The target was hemerythrin from Alphaproteobacteria: MNEQAIAPGERVVDVRIIDPGVRHTIIQQLFSHLRDGQTLQLVVDHNPRRLKLLLEAGSGGRFSWDDLESGPDVWRVRIGRGGRA

The starting antibody Fv, with its heavy chain (HC) and light chain (LC) each numbered sequentially, was: VH: DVQLQESGPSLVKPSQTLSLTCSVTGDSIEFDSWSWIRKFPGNRLEYMGYVSDDGETLYNPSLKSRISITRDTSKNQYYLDLNSVTTEDTATYYCANGGGWYWGQGTLVTVSA VL: DIVLTQSPATLSVTPGNSVSLSCRASQSVKNKLHWYQQKSHESPRLLIKYAKNSLSGIPSRFSGSGSGTDFTLSINSVETEDFGMYFCQQVYGSNKTFGGGTKLEIK

Here is the predicted structure of the unmutated complex.
């Protein structure tokens, strides 16, 4: 799978247009519906380190997190379920 | 909820340094970029610059000889210093995050003898 | 620096009519253009991000269009609460410059 390409069936969620107050709730809900082997991309305008820590805590480390772009204006990450660390 | 609040003097004499603080509550400043913007009496907005999540700065070229933006992550604050002010620097000063979602209420700074 | 030119400088409108506000960039900023509203004695308020993306809590009468160098903010059926200043901002360059603003006022 190309790191910068959209995988077949992968959703790309532009978080930059979502109210910051509800972002984590929406992302956690989307993550909870991923099947093993499925991924989604998040595009954010804020360093998503807090989100990463939240997902790690909730999954026990059973997820994947691939930084595709790391600021300073845009962060892009691919997250997946069933993780291969 | 994230809140930003500007603080500092409302009156500064010409040739002095204007120093403002932005206090941020509800989130850590470590993970975002943080900007200063000012509005002149004629309702014109001017972007002044930012400090990034890794501590790097970028300044409006028209200000770069006079401006400094710094941060203190332990206090969750970031700062504006504008040197050698003139009456042309009279404006309402705002702090804001890089995404433009959070703004302070603004603080009017008048430069007058 | 990327210069944003907003026109007209002042736009007088009777409530209920629709208007379009222009923002033109001195070079392509792709879709990296935001619109803000600022009413008297208030802080700027995001209306539109990335040229045309509507935001939660912003009335549907506000919409954005354009890409590259020419951008438009449209207000369908202006309401009395809409009067104030409107600014575009580009976030393509490092210096995130604003346009000069358009004042929307009652006719």

Every structure and effect you'll hear about came from a computer prediction of the interface, not from a measurement.

## Variant 1

Together, HC Asp27Arg, HC Phe31Tyr and LC Tyr50Trp were expected to weaken binding sharply. In the starting design, HC Asp27 formed a salt bridge with target Arg50, HC Phe31 lay against target Asn47 and Arg49, and LC Tyr50 hydrogen-bonded to target Arg16. The variant could not be placed reliably. Putting arginine opposite arginine may have hurt, but we couldn't separate the three changes.

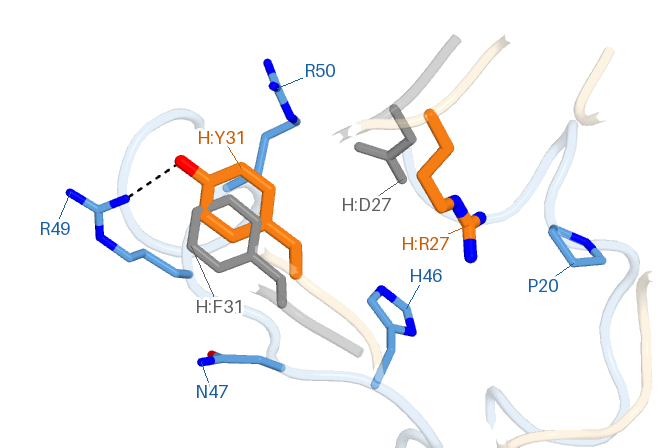
HC Phe31Tyr and Asp27Arg near target Asn47, Arg49 and Arg50, with old side chains gray, new ones orange and target residues blue. In every panel, a dashed line is a polar contact in that particular model; a bond that most other predictions lack is treated as absent in the text.

## Variant 2

For HC Gly98Ile, the predicted verdict was neutral. This glycine in CDR-H3, the third heavy-chain binding loop, had no steady contact, and isoleucine only grazed target Asp45, Pro72 and Asp73. There seemed to be room for it but little to grip, and the parent sequence stayed.

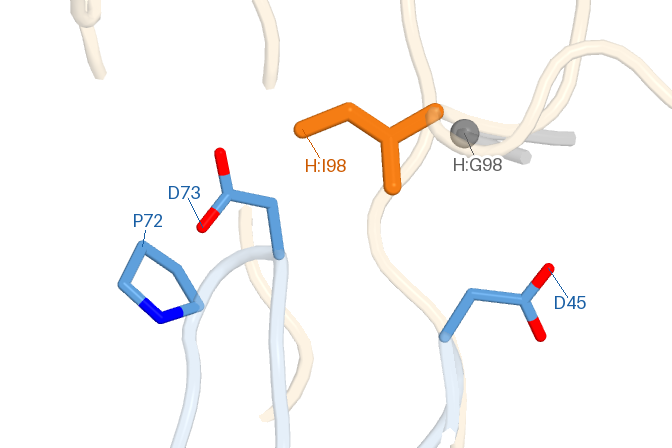
HC Gly98Ile beside target Asp45, Pro72 and Asp73.

## Variant 3

Next to the parent sequence, LC Tyr50Asn was predicted to bind far worse. This CDR-L2 tyrosine had both rested against target Arg16 and hydrogen-bonded to it; with asparagine, no dependable complex emerged. Asparagine can form hydrogen bonds too, so I'd infer that the ring's reach and surface mattered.

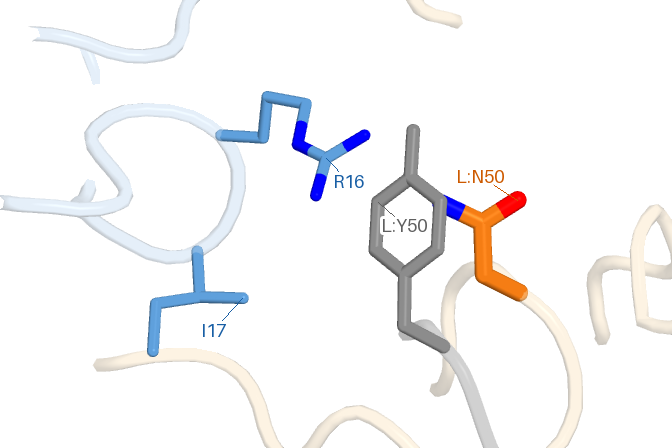
LC Tyr50Asn with target Arg16 and Ile17.

## Variant 4

HC Gly99Gln came out even in the prediction. Where glycine had just brushed target Asp45, glutamine pressed against it and hydrogen-bonded to its backbone. But LC Lys49 lost its salt bridge to that same aspartate. One interaction apparently paid for the other, and the change was not kept.

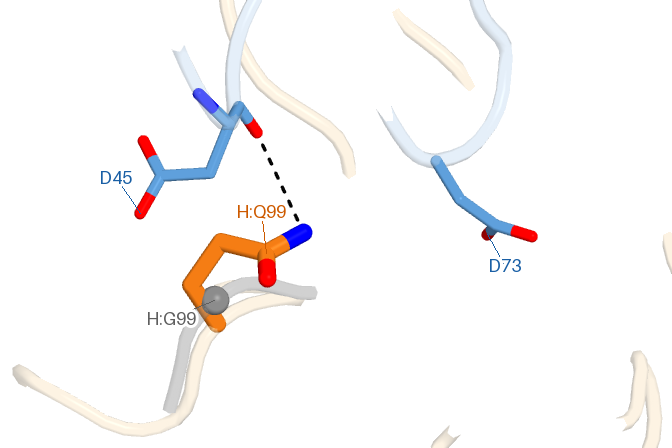
HC Gly99Gln near target Asp45 and Asp73.

## Variant 5

For LC Leu55Asn, the computed verdict was detrimental. The CDR-L2 leucine had leaned on target Ile17, and the variant's placement was uncertain. A polar amide is plausibly a poor neighbor for isoleucine, though later designs did well without this contact, so that may not be the whole explanation.

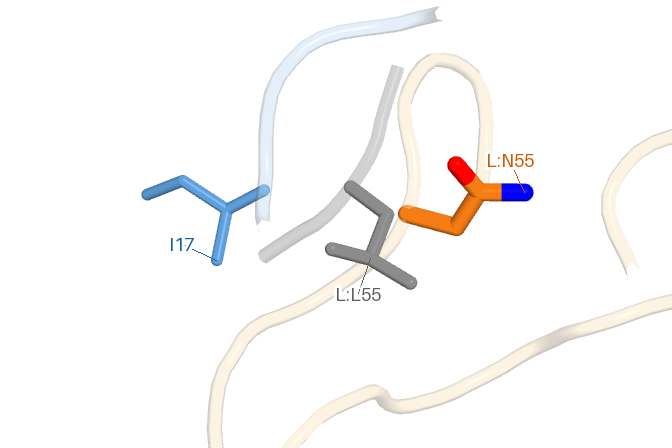
LC Leu55Asn next to target Ile17.

## Variant 6

With HC Leu58Gly, HC Trp101Tyr and LC Lys32Tyr, we likely had a much poorer binder than the parent sequence. No trustworthy arrangement was found. Of the three original residues, only HC Trp101 had steady contacts, covering target Ile17, Ile18, Asp19 and Pro20. That made its smaller replacement a suspect, although it wasn't tested alone.

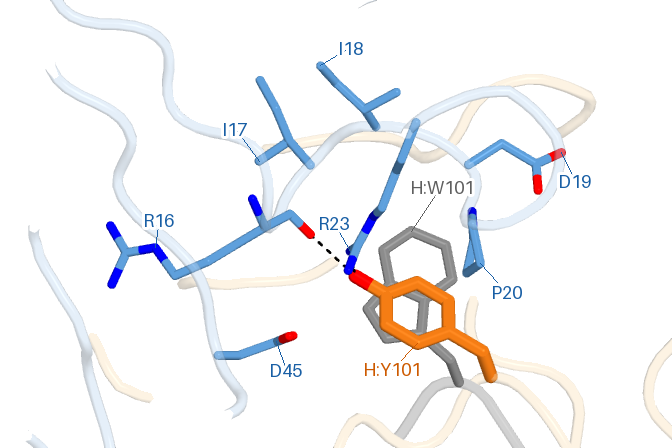
HC Trp101Tyr by target Ile17, Ile18, Asp19 and Pro20.

## Variant 7

HC Gly98Ile, LC Lys32Asp and LC Ser54Arg were together expected to improve binding, and this became the parent sequence. The isoleucine skimmed target Asp45 and Asp73, while neither light-chain position made steady contact before or after.

The differences lay elsewhere. HC Ser33 gained a hydrogen bond to the backbone of target Pro72, HC Tyr50 settled against that proline, and LC Lys49 bonded to the backbone of target Arg16, while LC Leu55 left target Ile17. Remember that HC Gly98Ile alone was neutral, so the light-chain changes probably contributed indirectly.

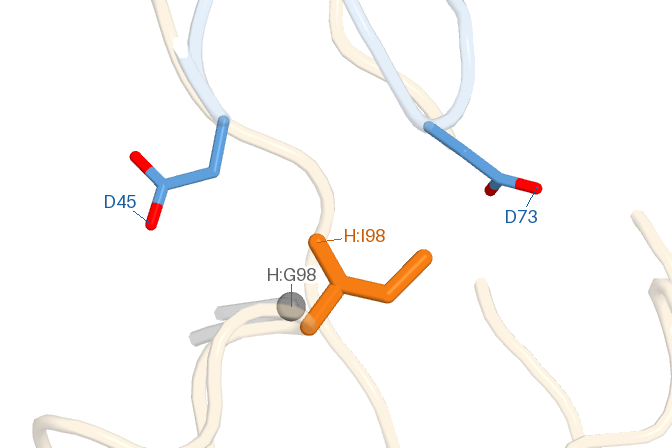
HC Gly98Ile with target Asp45 and Asp73.

## Variant 8

For HC Asp53Phe, HC Gly99Lys and LC Asn53Val, the predicted verdict was strongly destabilizing for binding. HC Asp53 had hydrogen-bonded to target Asn47 and touched target Trp75, HC Gly99 had grazed target Asp45, and LC Asn53 had met target Ile17. The complex was now too uncertain to read. Phenylalanine cannot supply aspartate's hydrogen bond, which was one possible cause among several.

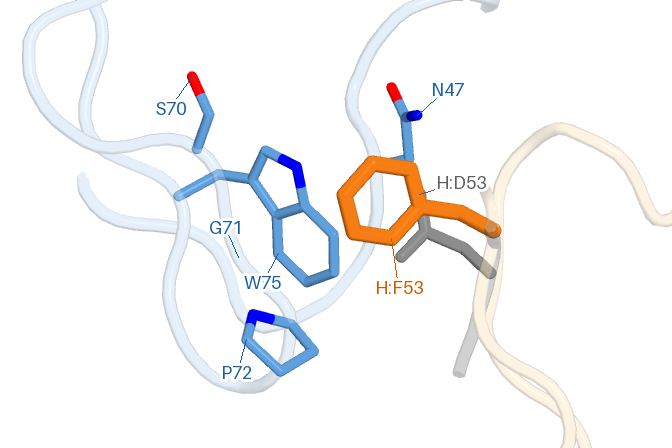
HC Asp53Phe near target Asn47, Pro72 and Trp75.

## Variant 9

Compared with the parent sequence, the variant carrying HC Tyr50Asp, HC Trp101Phe and LC Tyr50Val was modelled to bind worse. Each change gave something up. HC position 50 let go of target Pro72, HC position 101 lost target Ile17 and a hydrogen bond to target Asp45, and LC position 50 lost target Arg16. New contacts, including a salt bridge from HC Asp53 to target Arg49, apparently didn't compensate.

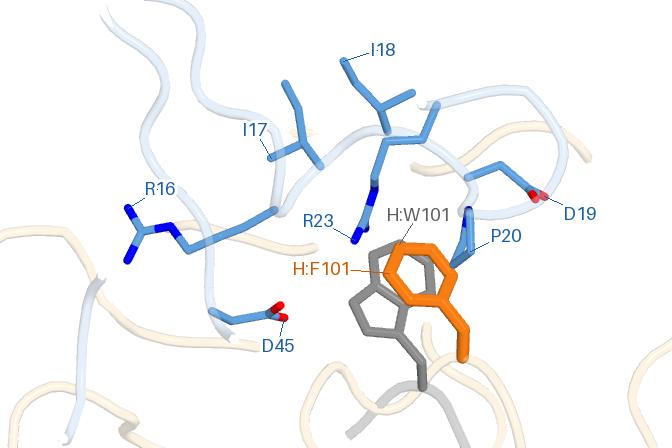
HC Trp101Phe with target Ile17 through Pro20 and Asp45.

## Variant 10

HC Trp101Phe on its own was a predicted loss. Phenylalanine still covered target Ile17 through Pro20, but it lacks the ring NH of tryptophan, and the hydrogen bond to target Asp45 disappeared. Farther away, HC Phe31 and HC Ser33 lost their bonds to the backbone of target Asn47 and Pro72. So an aromatic ring alone seemed insufficient here.

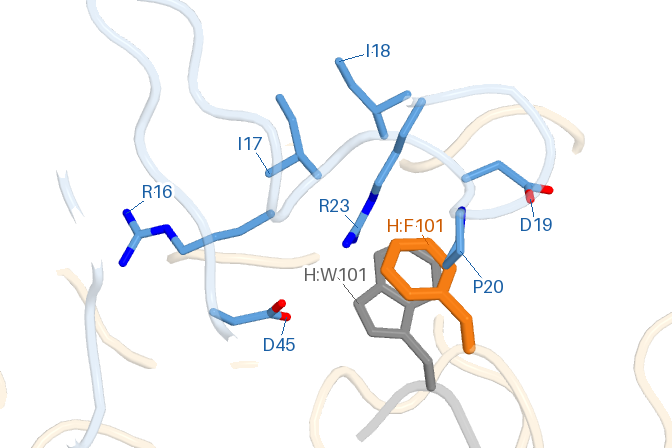
HC Trp101Phe alongside target Ile17, Pro20 and Asp45.

## Variant 11

For HC Ser52Arg, HC Trp101Gln and LC Tyr50Arg, the computed verdict was severely detrimental. The serine had only lightly met target Pro72, but the two aromatics had covered the target from Arg16 to Pro20. No credible placement remained. Removing both rings and setting a positive charge beside target Arg16 could each have contributed.

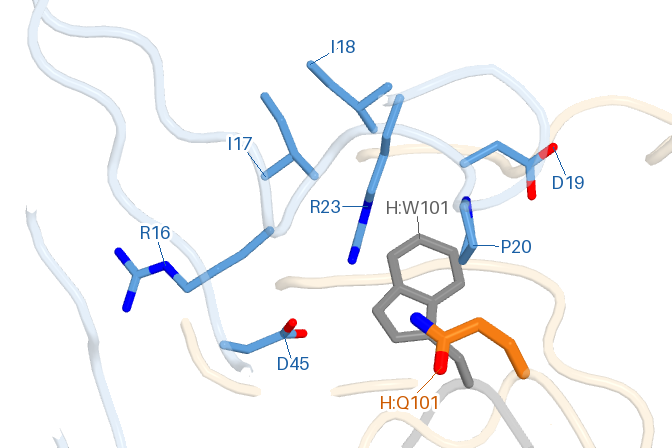
HC Trp101Gln near target Ile17 through Pro20 and Asp45.

## Variant 12

HC Asp54Lys likely gave us a far better binder, and it was carried into the parent sequence. The CDR-H2 aspartate had no steady partner, whereas lysine hydrogen-bonded to the backbone of target Ser70, in a strand. LC Leu55 also returned to target Ile17. Lysine is long and can donate to a backbone carbonyl, which aspartate normally cannot, so it probably added an attachment without sacrificing one.

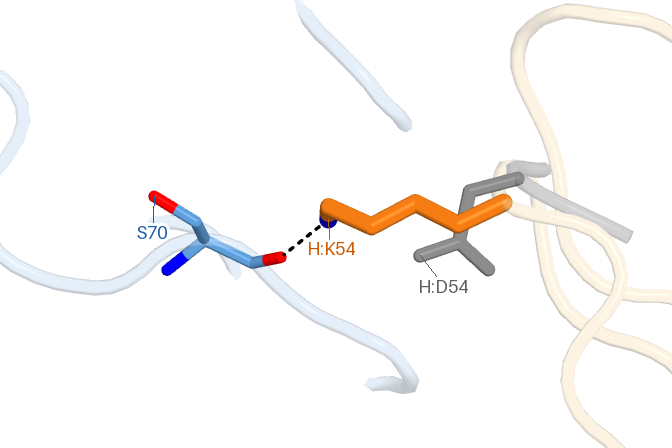
HC Asp54Lys with target Ser70.

## Variant 13

HC Ile98Phe, LC Tyr50His and LC Asn53Ile were together expected to weaken binding greatly. Yet all three positions kept their target partners: Asp73, Arg16 and Ile17, respectively. Elsewhere, HC Tyr50 gained a hydrogen bond to target Asp73, but HC Trp101 lost its bond to target Asp45, and HC Ser52 came away from target Pro72. The contacts didn't fully explain so large a drop.

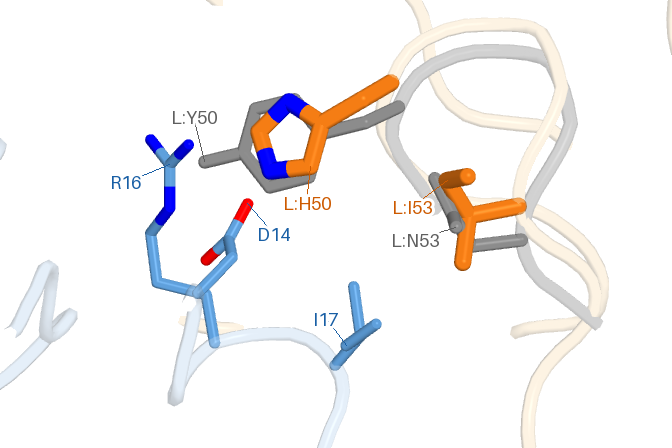
LC Tyr50His and Asn53Ile by target Arg16 and Ile17.

## Variant 14

For HC Ser52Asn, the prediction was destabilizing for binding. Serine had nestled against target Pro72, and asparagine hydrogen-bonded to that proline's backbone. Meanwhile, HC Ser33 lost its own bond there, HC Tyr50 left the proline, and HC Trp101 lost its bond to target Asp45. The larger side chain seems to have won one interaction by disturbing several.

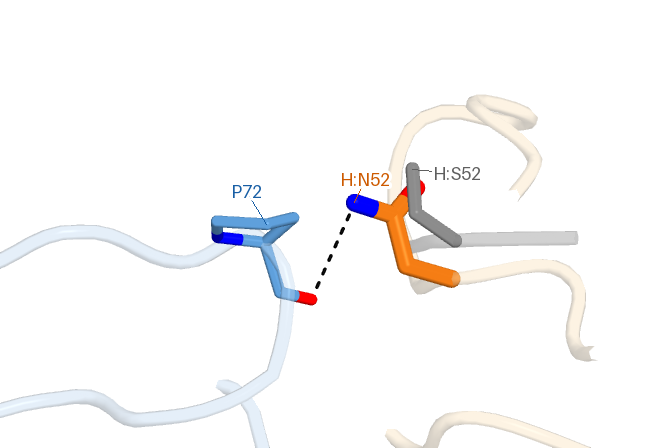
HC Ser52Asn beside target Pro72.

## Variant 15

Next to the parent sequence, HC Gly100Phe was predicted to bind better, so it was kept. Neither glycine nor phenylalanine made steady contact with the target. At target Ile17, LC Tyr50 moved into contact and LC Leu55 moved out. That exchange hardly explained the gain; perhaps replacing a flexible glycine steadied CDR-H3, right beside HC Trp101.

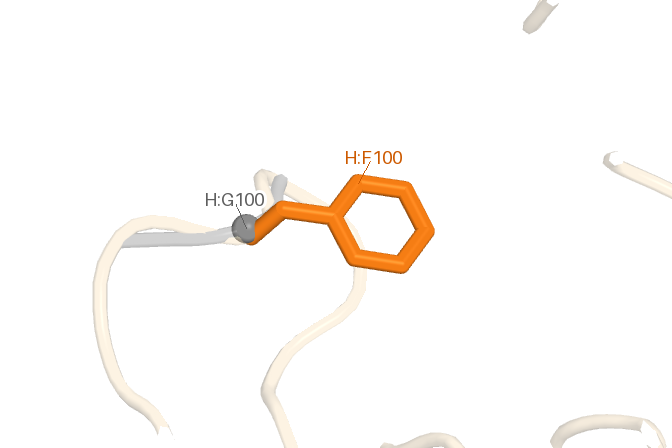
HC Gly100Phe, with no target residue close enough to be drawn.

## Variant 16

HC Tyr50Ile, HC Ile98Trp and HC Gly99Leu came out as a large computed loss. The original residues had met target Pro72, Asp73 and, faintly, Asp45, and the variant had no convincing placement. Two bulky, greasy replacements near aspartates may have fitted badly, but losing the ring against the proline was also a candidate.

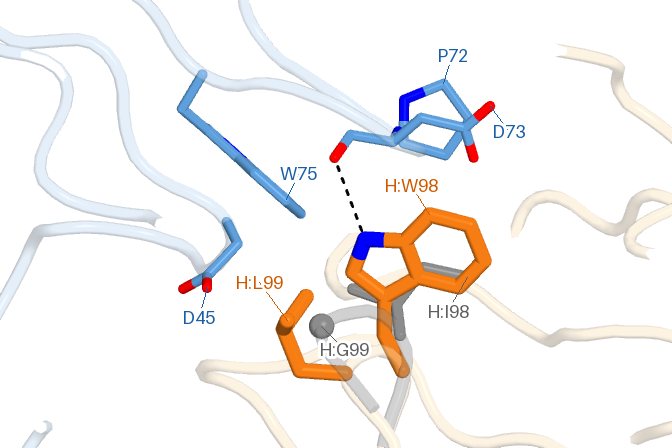
HC Ile98Trp and Gly99Leu near target Asp45, Pro72 and Asp73.

## Variant 17

For HC Trp101Leu, the modelled verdict was heavily detrimental. Tryptophan had spanned target Ile17 through Pro20 and bonded to target Asp45; leucine merely brushed Pro20. HC Tyr102 lost that proline too, and LC Lys49 lost its salt bridge to target Asp45 and ended up near the like-charged target Arg23. Leucine fared worse than phenylalanine had, suggesting that a broad, flat surface mattered as well as the hydrogen bond.

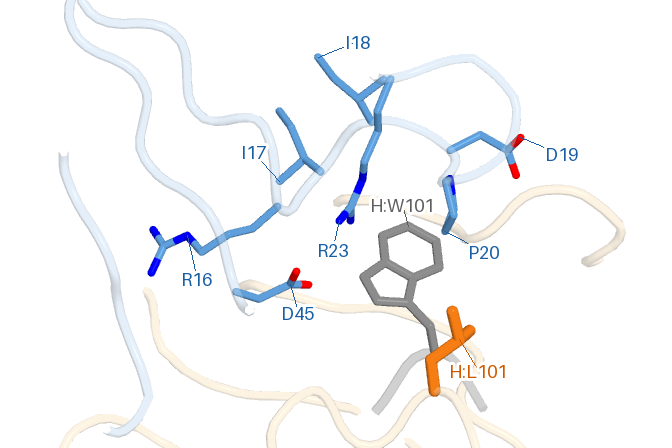
HC Trp101Leu with target Ile17 through Pro20, Arg23 and Asp45.

## Variant 18

With HC Phe31Asp, HC Asp53Ile and LC Asn53Tyr, we likely had a poorer binder than the parent sequence. HC Asp31 gained a salt bridge to target Arg49 and another hydrogen bond to target Asn47, but lost phenylalanine's contact with target Arg50. HC Ile53 still touched target Asn47 and Trp75, without aspartate's hydrogen bond, and LC Tyr53 stayed on target Ile17. The links from HC Lys54 to target Ser70 and from LC Lys49 to target Asp45 also vanished, and the losses presumably outweighed the gains.

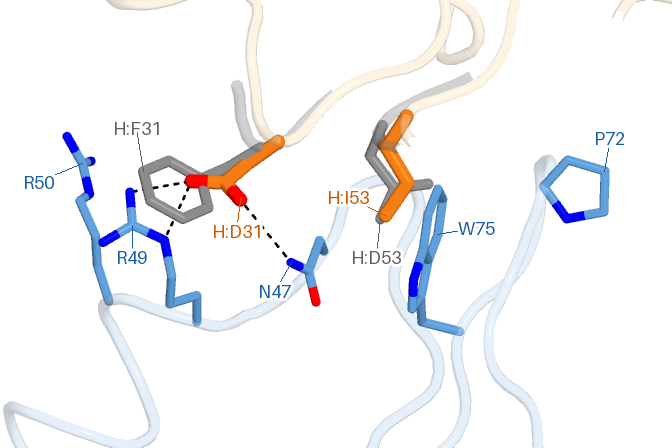
HC Phe31Asp and Asp53Ile near target Asn47, Arg49, Arg50 and Trp75.

## What the target wanted

The best design was variant 15, carrying HC Asp54Lys, Gly98Ile and Gly100Phe with LC Lys32Asp and Ser54Arg. It had a confidently modelled interface and was predicted to bind far better than the start.

Its sequence was: VH: DVQLQESGPSLVKPSQTLSLTCSVTGDSIEFDSWSWIRKFPGNRLEYMGYVSDKGETLYNPSLKSRISITRDTSKNQYYLDLNSVTTEDTATYYCANIGFWYWGQGTLVTVSA VL: DIVLTQSPATLSVTPGNSVSLSCRASQSVKNDLHWYQQKSHESPRLLIKYAKNRLSGIPSRFSGSGSGTDFTLSINSVETEDFGMYFCQQVYGSNKTFGGGTKLEIK

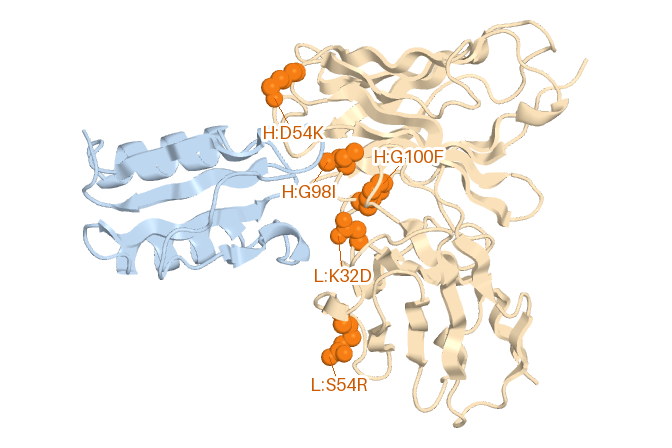
The final complex, with the target pale blue, the binder pale orange and side chains that differ from the start as orange spheres.

So what should you take away? The predictions favored tryptophan at HC 101, covering the target from Ile17 to Pro20 and bonding to Asp45, and tyrosine at LC 50 against target Arg16. Every variant that replaced either did worse. Around target Ser70 and Pro72, they favored a long hydrogen-bond donor, lysine, at HC 54 and a small serine at HC 52, with HC Ser33 and HC Tyr50 also holding the proline.

The best model also paired HC Asp27 with target Arg50, LC Lys49 with target Asp45, and LC Lys96 with target Asp73, while HC Phe31 and HC Asp53 held target Asn47. Those positions were changed only in combination or not at all, so their individual needs were less certain.

Finally, the predictions favored phenylalanine over glycine at HC 100, even without direct contact. They argued against shrinking the two key aromatics, against asparagine at LC 55, and against adding a hydrogen bond at the cost of existing contacts.